# Shaping a nanobody against a bacterial DUF2442 protein

The surface this nanobody covers on its target, a bacterial DUF2442 domain-containing protein, has three parts: an acidic loop, a hydrophobic patch rich in aromatic rings, and the C-terminal tail.

Target sequence: MNHPIYQVRAVEIVEPYTLRVRFTDNTEQVVYLKPVLAGELYGPLLDLKLFNQVAVDSEIRTVVWPNGADFDPATLHDWPQHKDAFAARAREWERISA

Starting nanobody: DVQLVESGGGLVQPGGSLRLSCAASGFTFGIYSMGWFRQAPGKEREFIGAIHRKGDIMYYAVSEKGRFTISRDNSKNTLYLQMNSLRPEDTAVYYCAAKISLLDLLGGGPLSAYWGQGTLVTVSS

Folding the sequences together gives this model.
């Protein structure tokens, strides 16, 4: 089974908690991330001072934050198909700790 | 071809310890986060823990924290699970999984990831 390999080329913050993500194949996706910002790793991103430090990591070719949070490029590319599942999963993260 | 091969399973007495390995090939191991999951007969697959690609951050299901330790050796392309104080309820097939993002590995049921075939751990007196 072949899965497309997506790589993030650029990221832009377009609204609070909202990213425009551009991929190397010239597609883009706008993702609203607030519903998944929970737990010890992703919860700190509710602070917009930290959220706004998002960048593209050239080695892994996706978005990363200074605290180590990241998103898979394929998940971002297909965000509308994943957003509800990840929002539901975020509630489970209270049972997960570093 | 991407391959994840778990090993180290077997029969162990309650209270015992076991170390599982997951050997990876076919991809750049150092850019992938890794996770351990298990599935007991008749139950859904459950999350044990995950480790960031750099090996600097580890997350565990709270129920397993303190007994299980995840580590990785990026020079050997290998993920490890050290299991201590084993109980009969730890009997399950143990799976490793790989995804670039920790998000896709934390908690829950299966999501798109590379998966191993599993190694059986039986804890019985």
């Amino acid at each position: 089974m072949n899965h497309p390999i997506y790589q993030v080329r650029a990221v832009e913050i377009v609204e609070p908690y909202t990213l425009r993500v551009r991929f190397t194949d010239n597609t883009e996706q706008v993702v609203y991330l607030k519903p998944v910002l929970a737990g010890e790793l992703y919860g700190p991103l509710l602070d917009l001072k930290l959220f706004n430090q998002v960048a593209v990591d050239s080695e892994i070719r996706t978005v990363v934050w200074p605290n180590g949070a990241d998103f898979d490029p394929a998940t971002l590319h297909d965000w509308p198909q994943h957003k509800d599942a990840f929002a539901a999963r975020a509630r489970e993260w209270e049972r997960i700790s570093a | 071809d991407v391959q994840l091969v778990e090993s180290g399973g077997g029969l162990v007495q309650p209270g015992g310890s076991l170390r599982l390995s997951c050997a990876a090939s076919g991809f750049t191991f150092g850019i992938y986060s890794m996770g351990w999951f298990r599935q007991a007969p008749g139950k859904e697959r459950e999350f044990i823990g995950a480790i960031h690609r750099k090996g600097d951050i580890m997350y565990y299901a709270v129920s397993e924290k303190g007994r299980f330790t995840i580590s990785r050796d990026n020079s050997k392309n290998t993920l490890y699970l050290q299991m201590n104080s084993l109980r009969p309820e730890d009997t399950a097939v143990y799976y490793c999984a790989a995804k670039i993002s920790l998000l896709d590995l934390l908690g829950g049921g299966p999501l798109s990831a590379y998966w191993g075939q599993g190694t059986l751990v039986t804890v019985s007196s």

Numbering is sequential along each chain and follows no antibody scheme. The binder's CDR3 loop runs past target Asp70 and Asp72 and onto the patch formed by Tyr42, Phe71, Phe86 and Trp93. CDR1 meets target Glu59 and Ile60, while CDR2 and the framework hold the tail, Arg95 to Ala98.

Every structure and effect described here is computed, not measured. Each step edits the reference, meaning the best binder so far.

## 1. Leu103Phe and Gly109Leu

The Leu103Phe, Gly109Leu variant's engagement with the target is predicted to intensify greatly, and it becomes the reference. Phe103 keeps leucine's contacts with target Tyr42, Phe71 and Phe86 and trades Trp93 for Val36 and Trp79. A ring plausibly fills this aromatic patch better, though Leu109, which keeps the backbone hydrogen bond to target Arg89, may contribute.

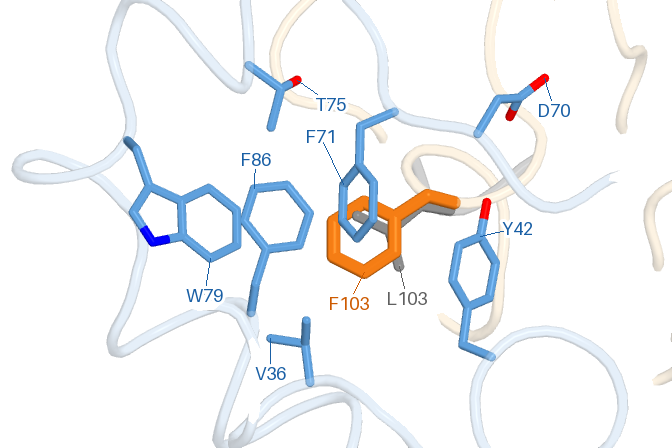
Leu103Phe, with the old side chain gray, the new one orange, and target residues including Val36, Tyr42 and Phe71 blue. Each close-up shows one of several predicted models, with close polar atoms joined by dashes; the discussion ignores those that don't recur across predictions.

## 2. Leu102Phe, Phe103Trp and Leu111Trp

With Leu102Phe, Phe103Trp and Leu111Trp in place, the modelled binder appears to fall far below the reference. Phe102 keeps leucine's contacts. Trp103 reaches target Trp93 but loses Val36 and Trp79, while Trp111 leaves target His82 and Phe86. The tryptophans may be too bulky.

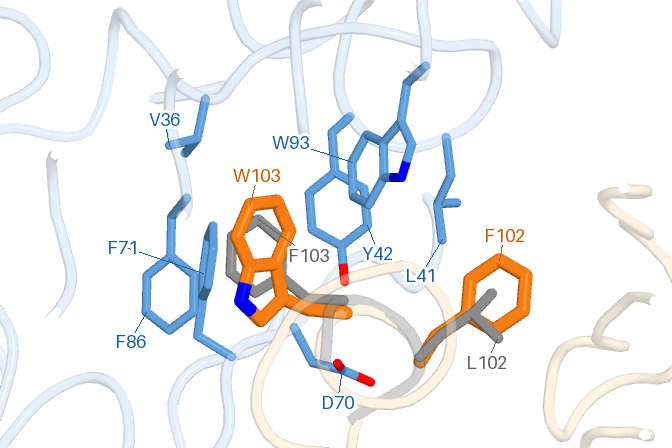
Phe103Trp and Leu102Phe beside target Leu41, Tyr42 and Trp93.

## 3. Phe103Met, Asp104Arg and Leu109Glu

Against the reference, Phe103Met with Asp104Arg and Leu109Glu loses heavily on predicted binding. No reliable complex emerges, so contacts cannot explain why. Losing the ring may matter, as may putting a positive charge near target Arg89.

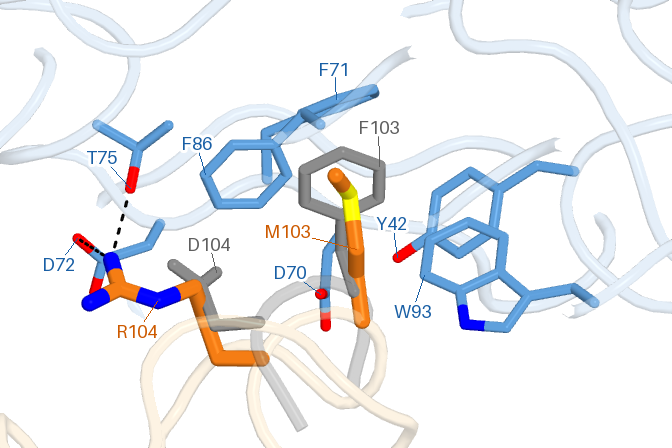
Phe103Met and Asp104Arg with target Tyr42, Asp72 and Thr75.

## 4. Asp104Glu and Gly107Leu

At first look, Asp104Glu with Gly107Leu seems to help predicted binding, and both carry forward. The longer Glu104 keeps the hydrogen bond to target Thr75, reaches Phe86 and escapes the like charge of Asp72. Where glycine only grazes target Arg89, Leu107 lies against Phe86, Arg89, Ala90 and Trp93. Less repulsion and more buried nonpolar surface could both contribute.

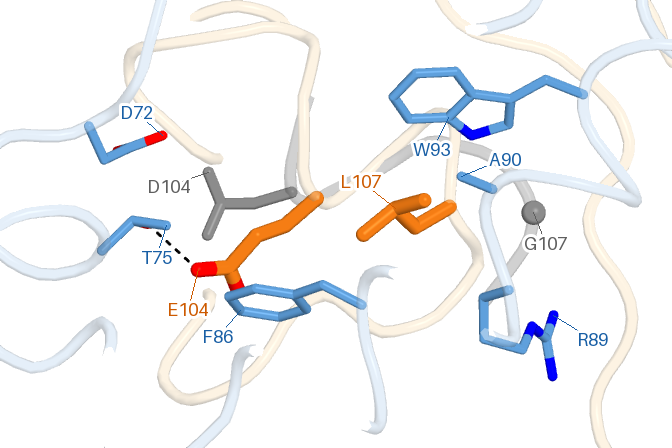
Asp104Glu and Gly107Leu among target Thr75, Phe86, Arg89 and Trp93.

## 5. Ile31Leu, Glu104Thr and Leu106Tyr

The effect of Ile31Leu, Glu104Thr and Leu106Tyr is that predicted binding gets much weaker. Leu31 keeps the same partners, but the short Thr104 loses the hydrogen bond to target Thr75. Tyr106 gains target Glu40, Leu41 and Tyr42, yet gives up Ile96, as do binder Phe47 and Tyr59. The new contacts apparently fail to repay these losses.

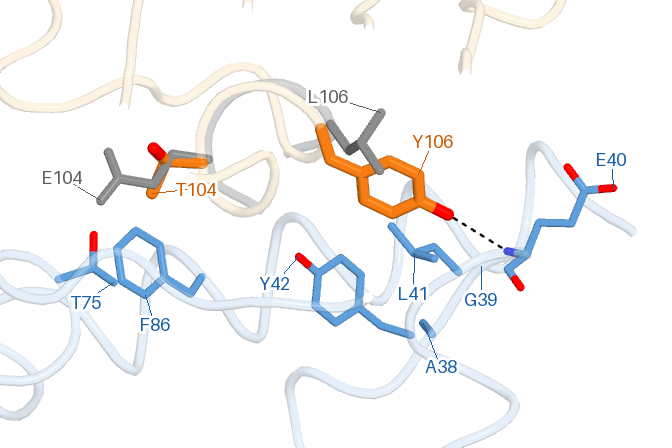
Leu106Tyr and Glu104Thr near target Glu40, Tyr42 and Thr75.

## 6. Ser101Gly and Leu107Gly

The binder bearing Ser101Gly and Leu107Gly is predicted to underperform the reference. Gly101 retains a backbone hydrogen bond to target Asp72 but lacks serine's side-chain bonds. Gly107 surrenders the packing along the target helix from Phe86 to Trp93, a plausible cost, though neither edit is isolated.

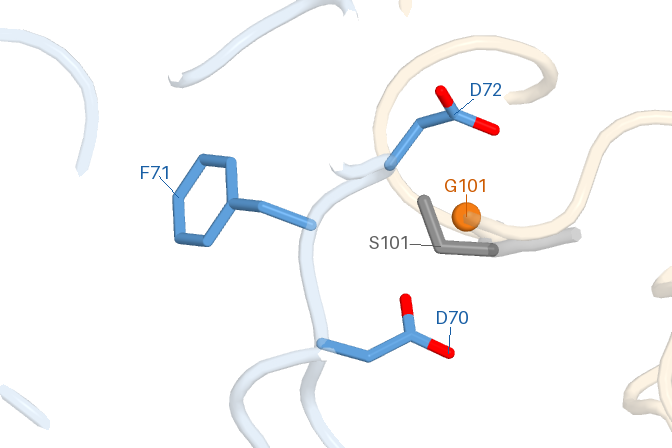
Ser101Gly beside target Asp70, Phe71 and Asp72.

## 7. Ile31Phe and Leu109Trp

The Ile31Phe, Leu109Trp variant's engagement is expected to remain about steady, and the reference stays. Phe31 still meets target Glu59 and Ile60, while Trp109 adds target Ala85 to Arg89. Both sites seem to accept bulk without rewarding it.

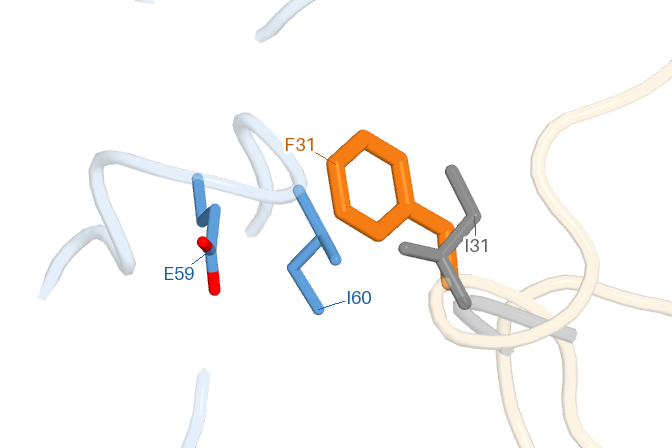
Ile31Phe beside target Glu59 and Ile60.

## 8. Leu106Asp and Leu107Ile

With Leu106Asp and Leu107Ile in place, predicted binding drops far below the reference. Asp106 loses the backbone bond to target Trp93 and the contact with Ile96, while Ile107 loses target Phe86 and Ala90. The binder also sheds other tail contacts. A carboxylate probably suits these nonpolar neighbors poorly.

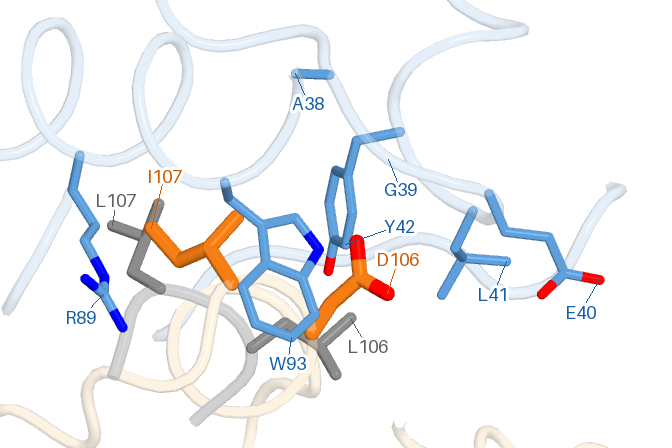
Leu107Ile and Leu106Asp near target Tyr42, Arg89 and Trp93.

## 9. Ile100Met and Phe103Ala

Against the reference, Ile100Met with Phe103Ala is predicted to lose by a wide margin. Met100 adds packing against target Asp72 and Pro73, but Ala103 abandons most of the aromatic patch, and the binder shifts position. A methyl group seems too small to anchor the loop.

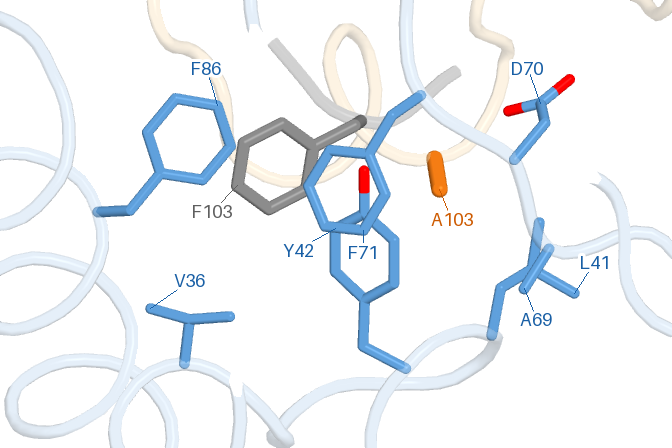
Phe103Ala among target Leu41, Tyr42, Phe71 and Phe86.

## 10. Arg53Leu and Leu107Gly

Arg53Leu with Leu107Gly seems to hurt predicted binding severely. The variant cannot be placed reliably, so only the old contacts offer clues. Leucine cannot reproduce arginine's salt bridge to target Asp70, and glycine has no side chain to lay along the helix.

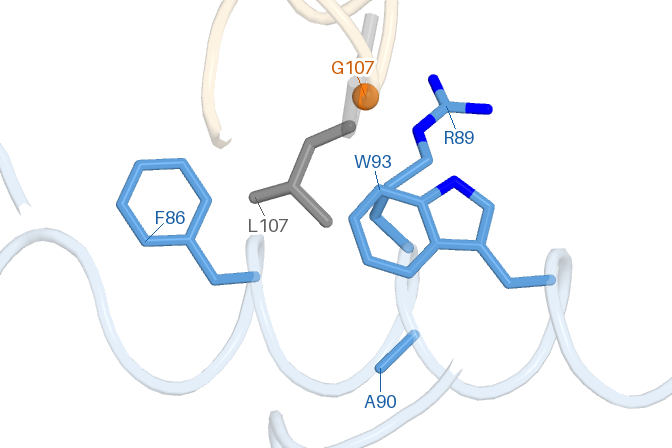
Leu107Gly with target Phe86, Arg89, Ala90 and Trp93.

## 11. Met58Arg and Phe103Leu

The effect of Met58Arg and Phe103Leu is that predicted binding gets far weaker. Binder position 58 only brushes the tail with either side chain. Leu103 loses target Val36, Thr75, Trp79 and Trp93, making an underfilled patch the likelier cause.

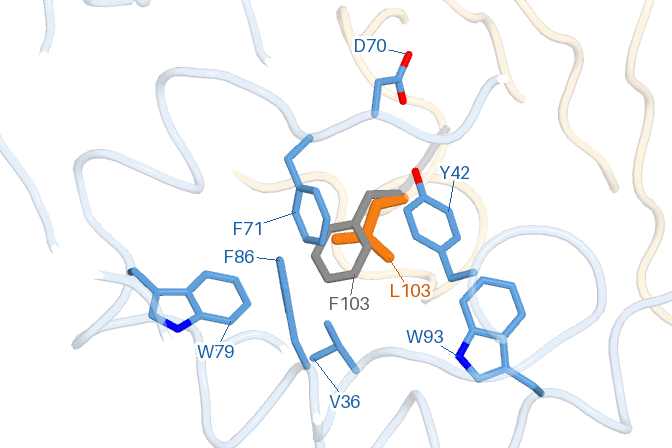
Phe103Leu among target Val36, Tyr42, Trp79 and Trp93.

## 12. Leu102Ile and Phe103Leu

The binder bearing Leu102Ile and Phe103Leu is predicted to trail the reference badly. Ile102, branched close to the backbone, loses its packing against target Leu41 and its backbone bond to Asp70. Leu103 again covers less of the patch and here also loses the bond to target Tyr42. Both may unsettle the loop.

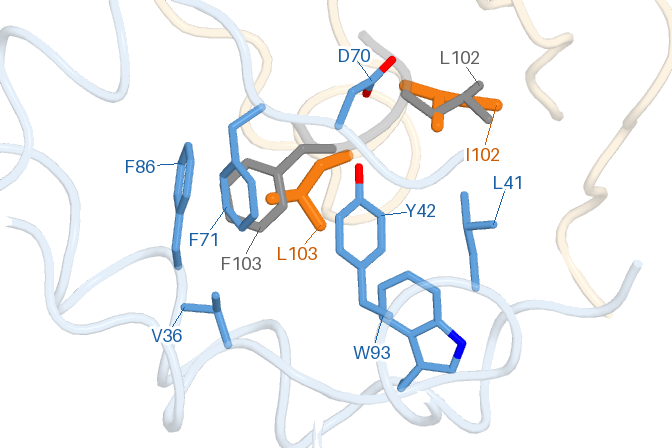
Phe103Leu and Leu102Ile near target Leu41, Tyr42 and Asp70.

## 13. Leu107Ile and Leu109Arg

The Leu107Ile, Leu109Arg variant's engagement is expected to fade. Ile107 no longer reaches target Ala90. Arg109 still rests against target Arg89 but now pairs like charges. Poorer shape, repulsion or both could be responsible.

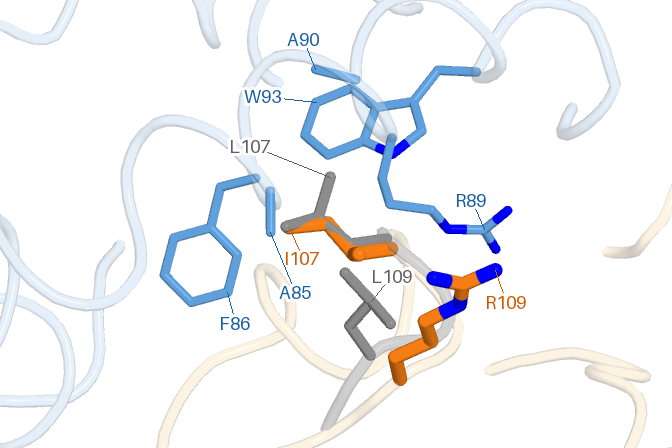
Leu107Ile and Leu109Arg beside target Phe86, Arg89 and Ala90.

## 14. Ile100Leu, Ser101Gly and Ser112Gly

With Ile100Leu, Ser101Gly and Ser112Gly in place, the binder is predicted to outbind the reference and replaces it. Leu100 keeps its backbone bond to target Asp72, and Gly112 forms one to target His3. Gly101 loses serine's hydrogen bonds, while binder Glu104 gains one to the backbone of target Asp72. These mixed changes do not clearly explain the gain, but they suggest that Leu107Gly was the costlier edit in step 6.

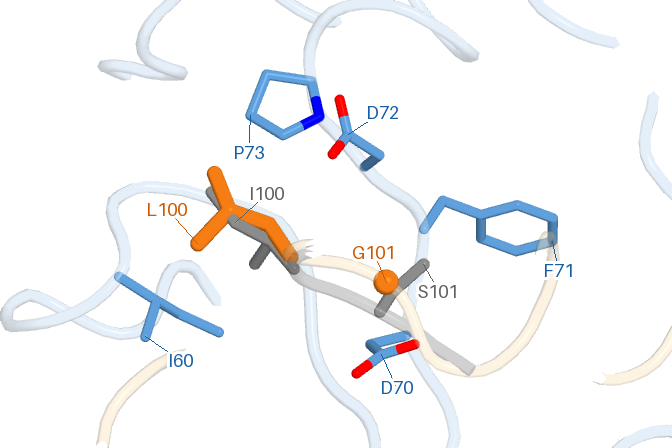
Ile100Leu and Ser101Gly near target Ile60, Asp70 and Asp72.

## 15. Asp56Gly, Leu111Pro and Ala113Gly

Against the reference, Asp56Gly with Leu111Pro and Ala113Gly is predicted to lose heavily. Pro111 leaves target His82, while binder positions 56 and 113 have little or no contact before or after. The added glycines may loosen the loops, something contacts alone cannot establish.

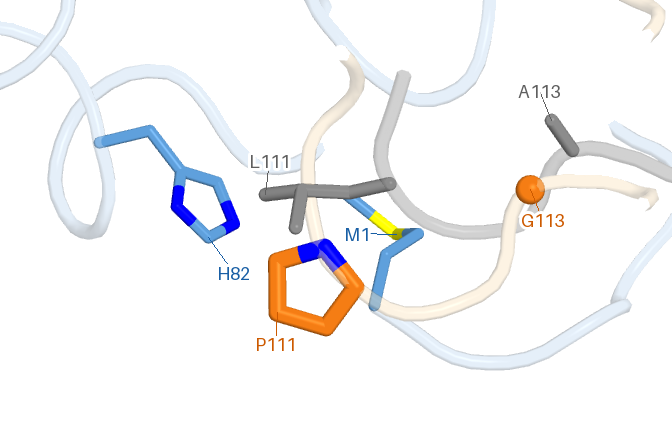
Leu111Pro and Ala113Gly with target Met1 and His82.

## 16. Tyr59Thr, Phe103Leu and Leu111Phe

Together, Tyr59Thr, Phe103Leu and Leu111Phe seem to hurt predicted binding. Thr59 loses tyrosine's packing against target Leu41 and the tail, and binder Tyr60 and Val62 lose their backbone bonds to that tail. Leu103 covers less of the patch, while Phe111 keeps target His82. The losses at both tail and patch plausibly matter.

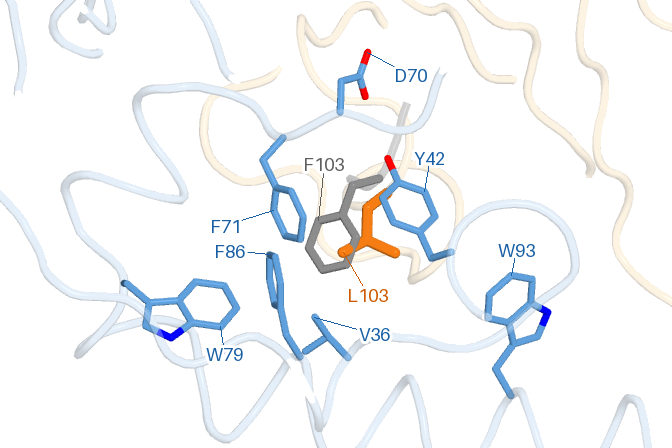
Phe103Leu among target Val36, Tyr42, Phe71 and Phe86.

## 17. Leu100Ile and Leu102Asn

The effect of Leu100Ile and Leu102Asn is that predicted binding becomes much weaker. Ile100 loses the backbone bond to target Asp72, although isoleucine makes it in an earlier reference. Asn102 stays against target Leu41 and adds hydrogen bonds to Gly68 and Asp70. These may not repay the cost of stripping water from an amide.

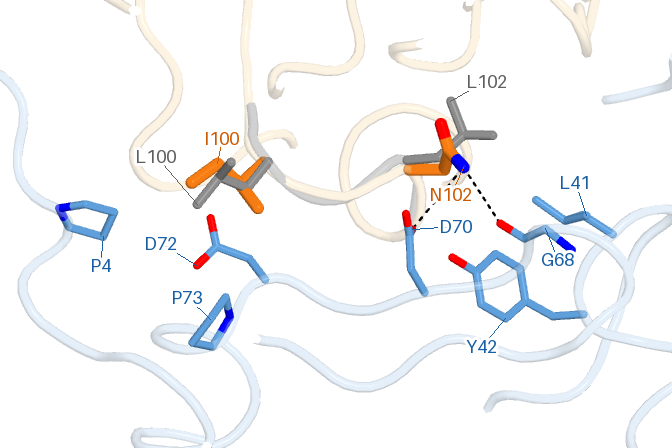
Leu102Asn and Leu100Ile near target Leu41, Gly68, Asp70 and Asp72.

## 18. Ile31Leu, Leu102Phe and Leu111Pro

The binder bearing Ile31Leu, Leu102Phe and Leu111Pro is predicted to outperform the reference, and all three carry forward. Leu31 and Phe102 keep their partners, while Pro111 touches target Phe86 as well as His82. Binder Gly101 and Phe103 gain backbone bonds to target Asp72 and Asp70, respectively, suggesting a better-seated loop. Each edit has appeared in a losing combination, so a group's result is no verdict on its members.

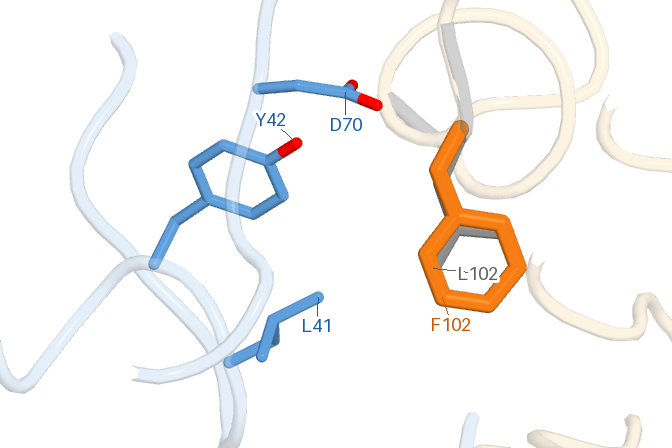
Leu102Phe beside target Leu41, Tyr42 and Asp70.

## 19. Gly101Leu, Leu106Tyr and Pro111Ala

The Gly101Leu, Leu106Tyr, Pro111Ala variant's engagement is predicted to fade sharply. There is no dependable structure to interpret. Larger side chains might crowd the places where Gly101 meets target Asp72 and Leu106 meets target Trp93.

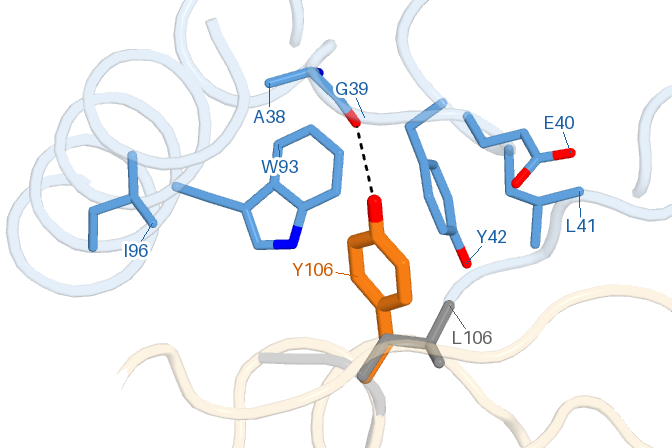
Leu106Tyr with target Leu41, Tyr42, Trp93 and Ile96.

## What this target wants

The best design comes from step 18. It combines the edits of steps 1, 4, 14 and 18, has a confidently modelled interface, and is predicted to bind far better than the start.

Final nanobody: DVQLVESGGGLVQPGGSLRLSCAASGFTFGLYSMGWFRQAPGKEREFIGAIHRKGDIMYYAVSEKGRFTISRDNSKNTLYLQMNSLRPEDTAVYYCAAKLGFFELLLGLPPGAYWGQGTLVTVSS

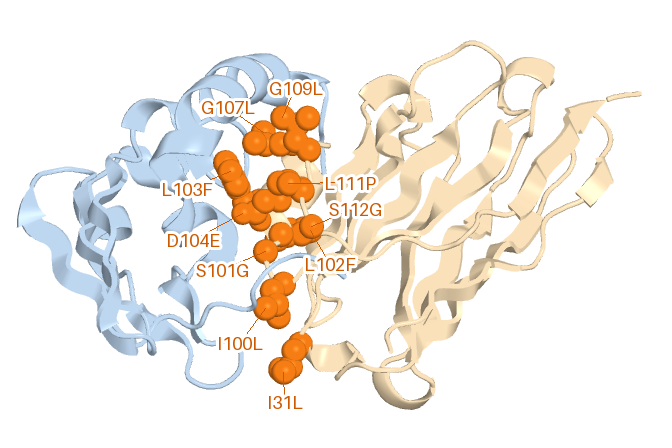
The final complex, with the target pale blue, the binder pale orange and side chains that differ from the start as orange spheres.

The predictions favor a hydrophobic CDR3 centered on Phe103 in the aromatic patch. Every variant replacing it, whether with leucine, methionine, alanine or tryptophan, fares worse, though always alongside other edits. They also favor leucines at binder positions 106 and 107 against the helix bearing target Trp93, and leucine or phenylalanine at 102 against target Leu41.

Around this core, the favored binders keep Arg53 and Lys99 paired with target Asp70 and Asp72, and Glu104 hydrogen-bonded to target Thr75. A small residue at 101 lets the binder's backbone approach the acidic loop, while binder Tyr59 and the nearby framework hold the tail. Binder positions 31 and 109 appear tolerant of different hydrophobic side chains.

The predictions disfavor combinations carrying asparagine or isoleucine at 102, threonine or arginine at 104, aspartate or tyrosine at 106, glycine or isoleucine at 107, or a charge at 109.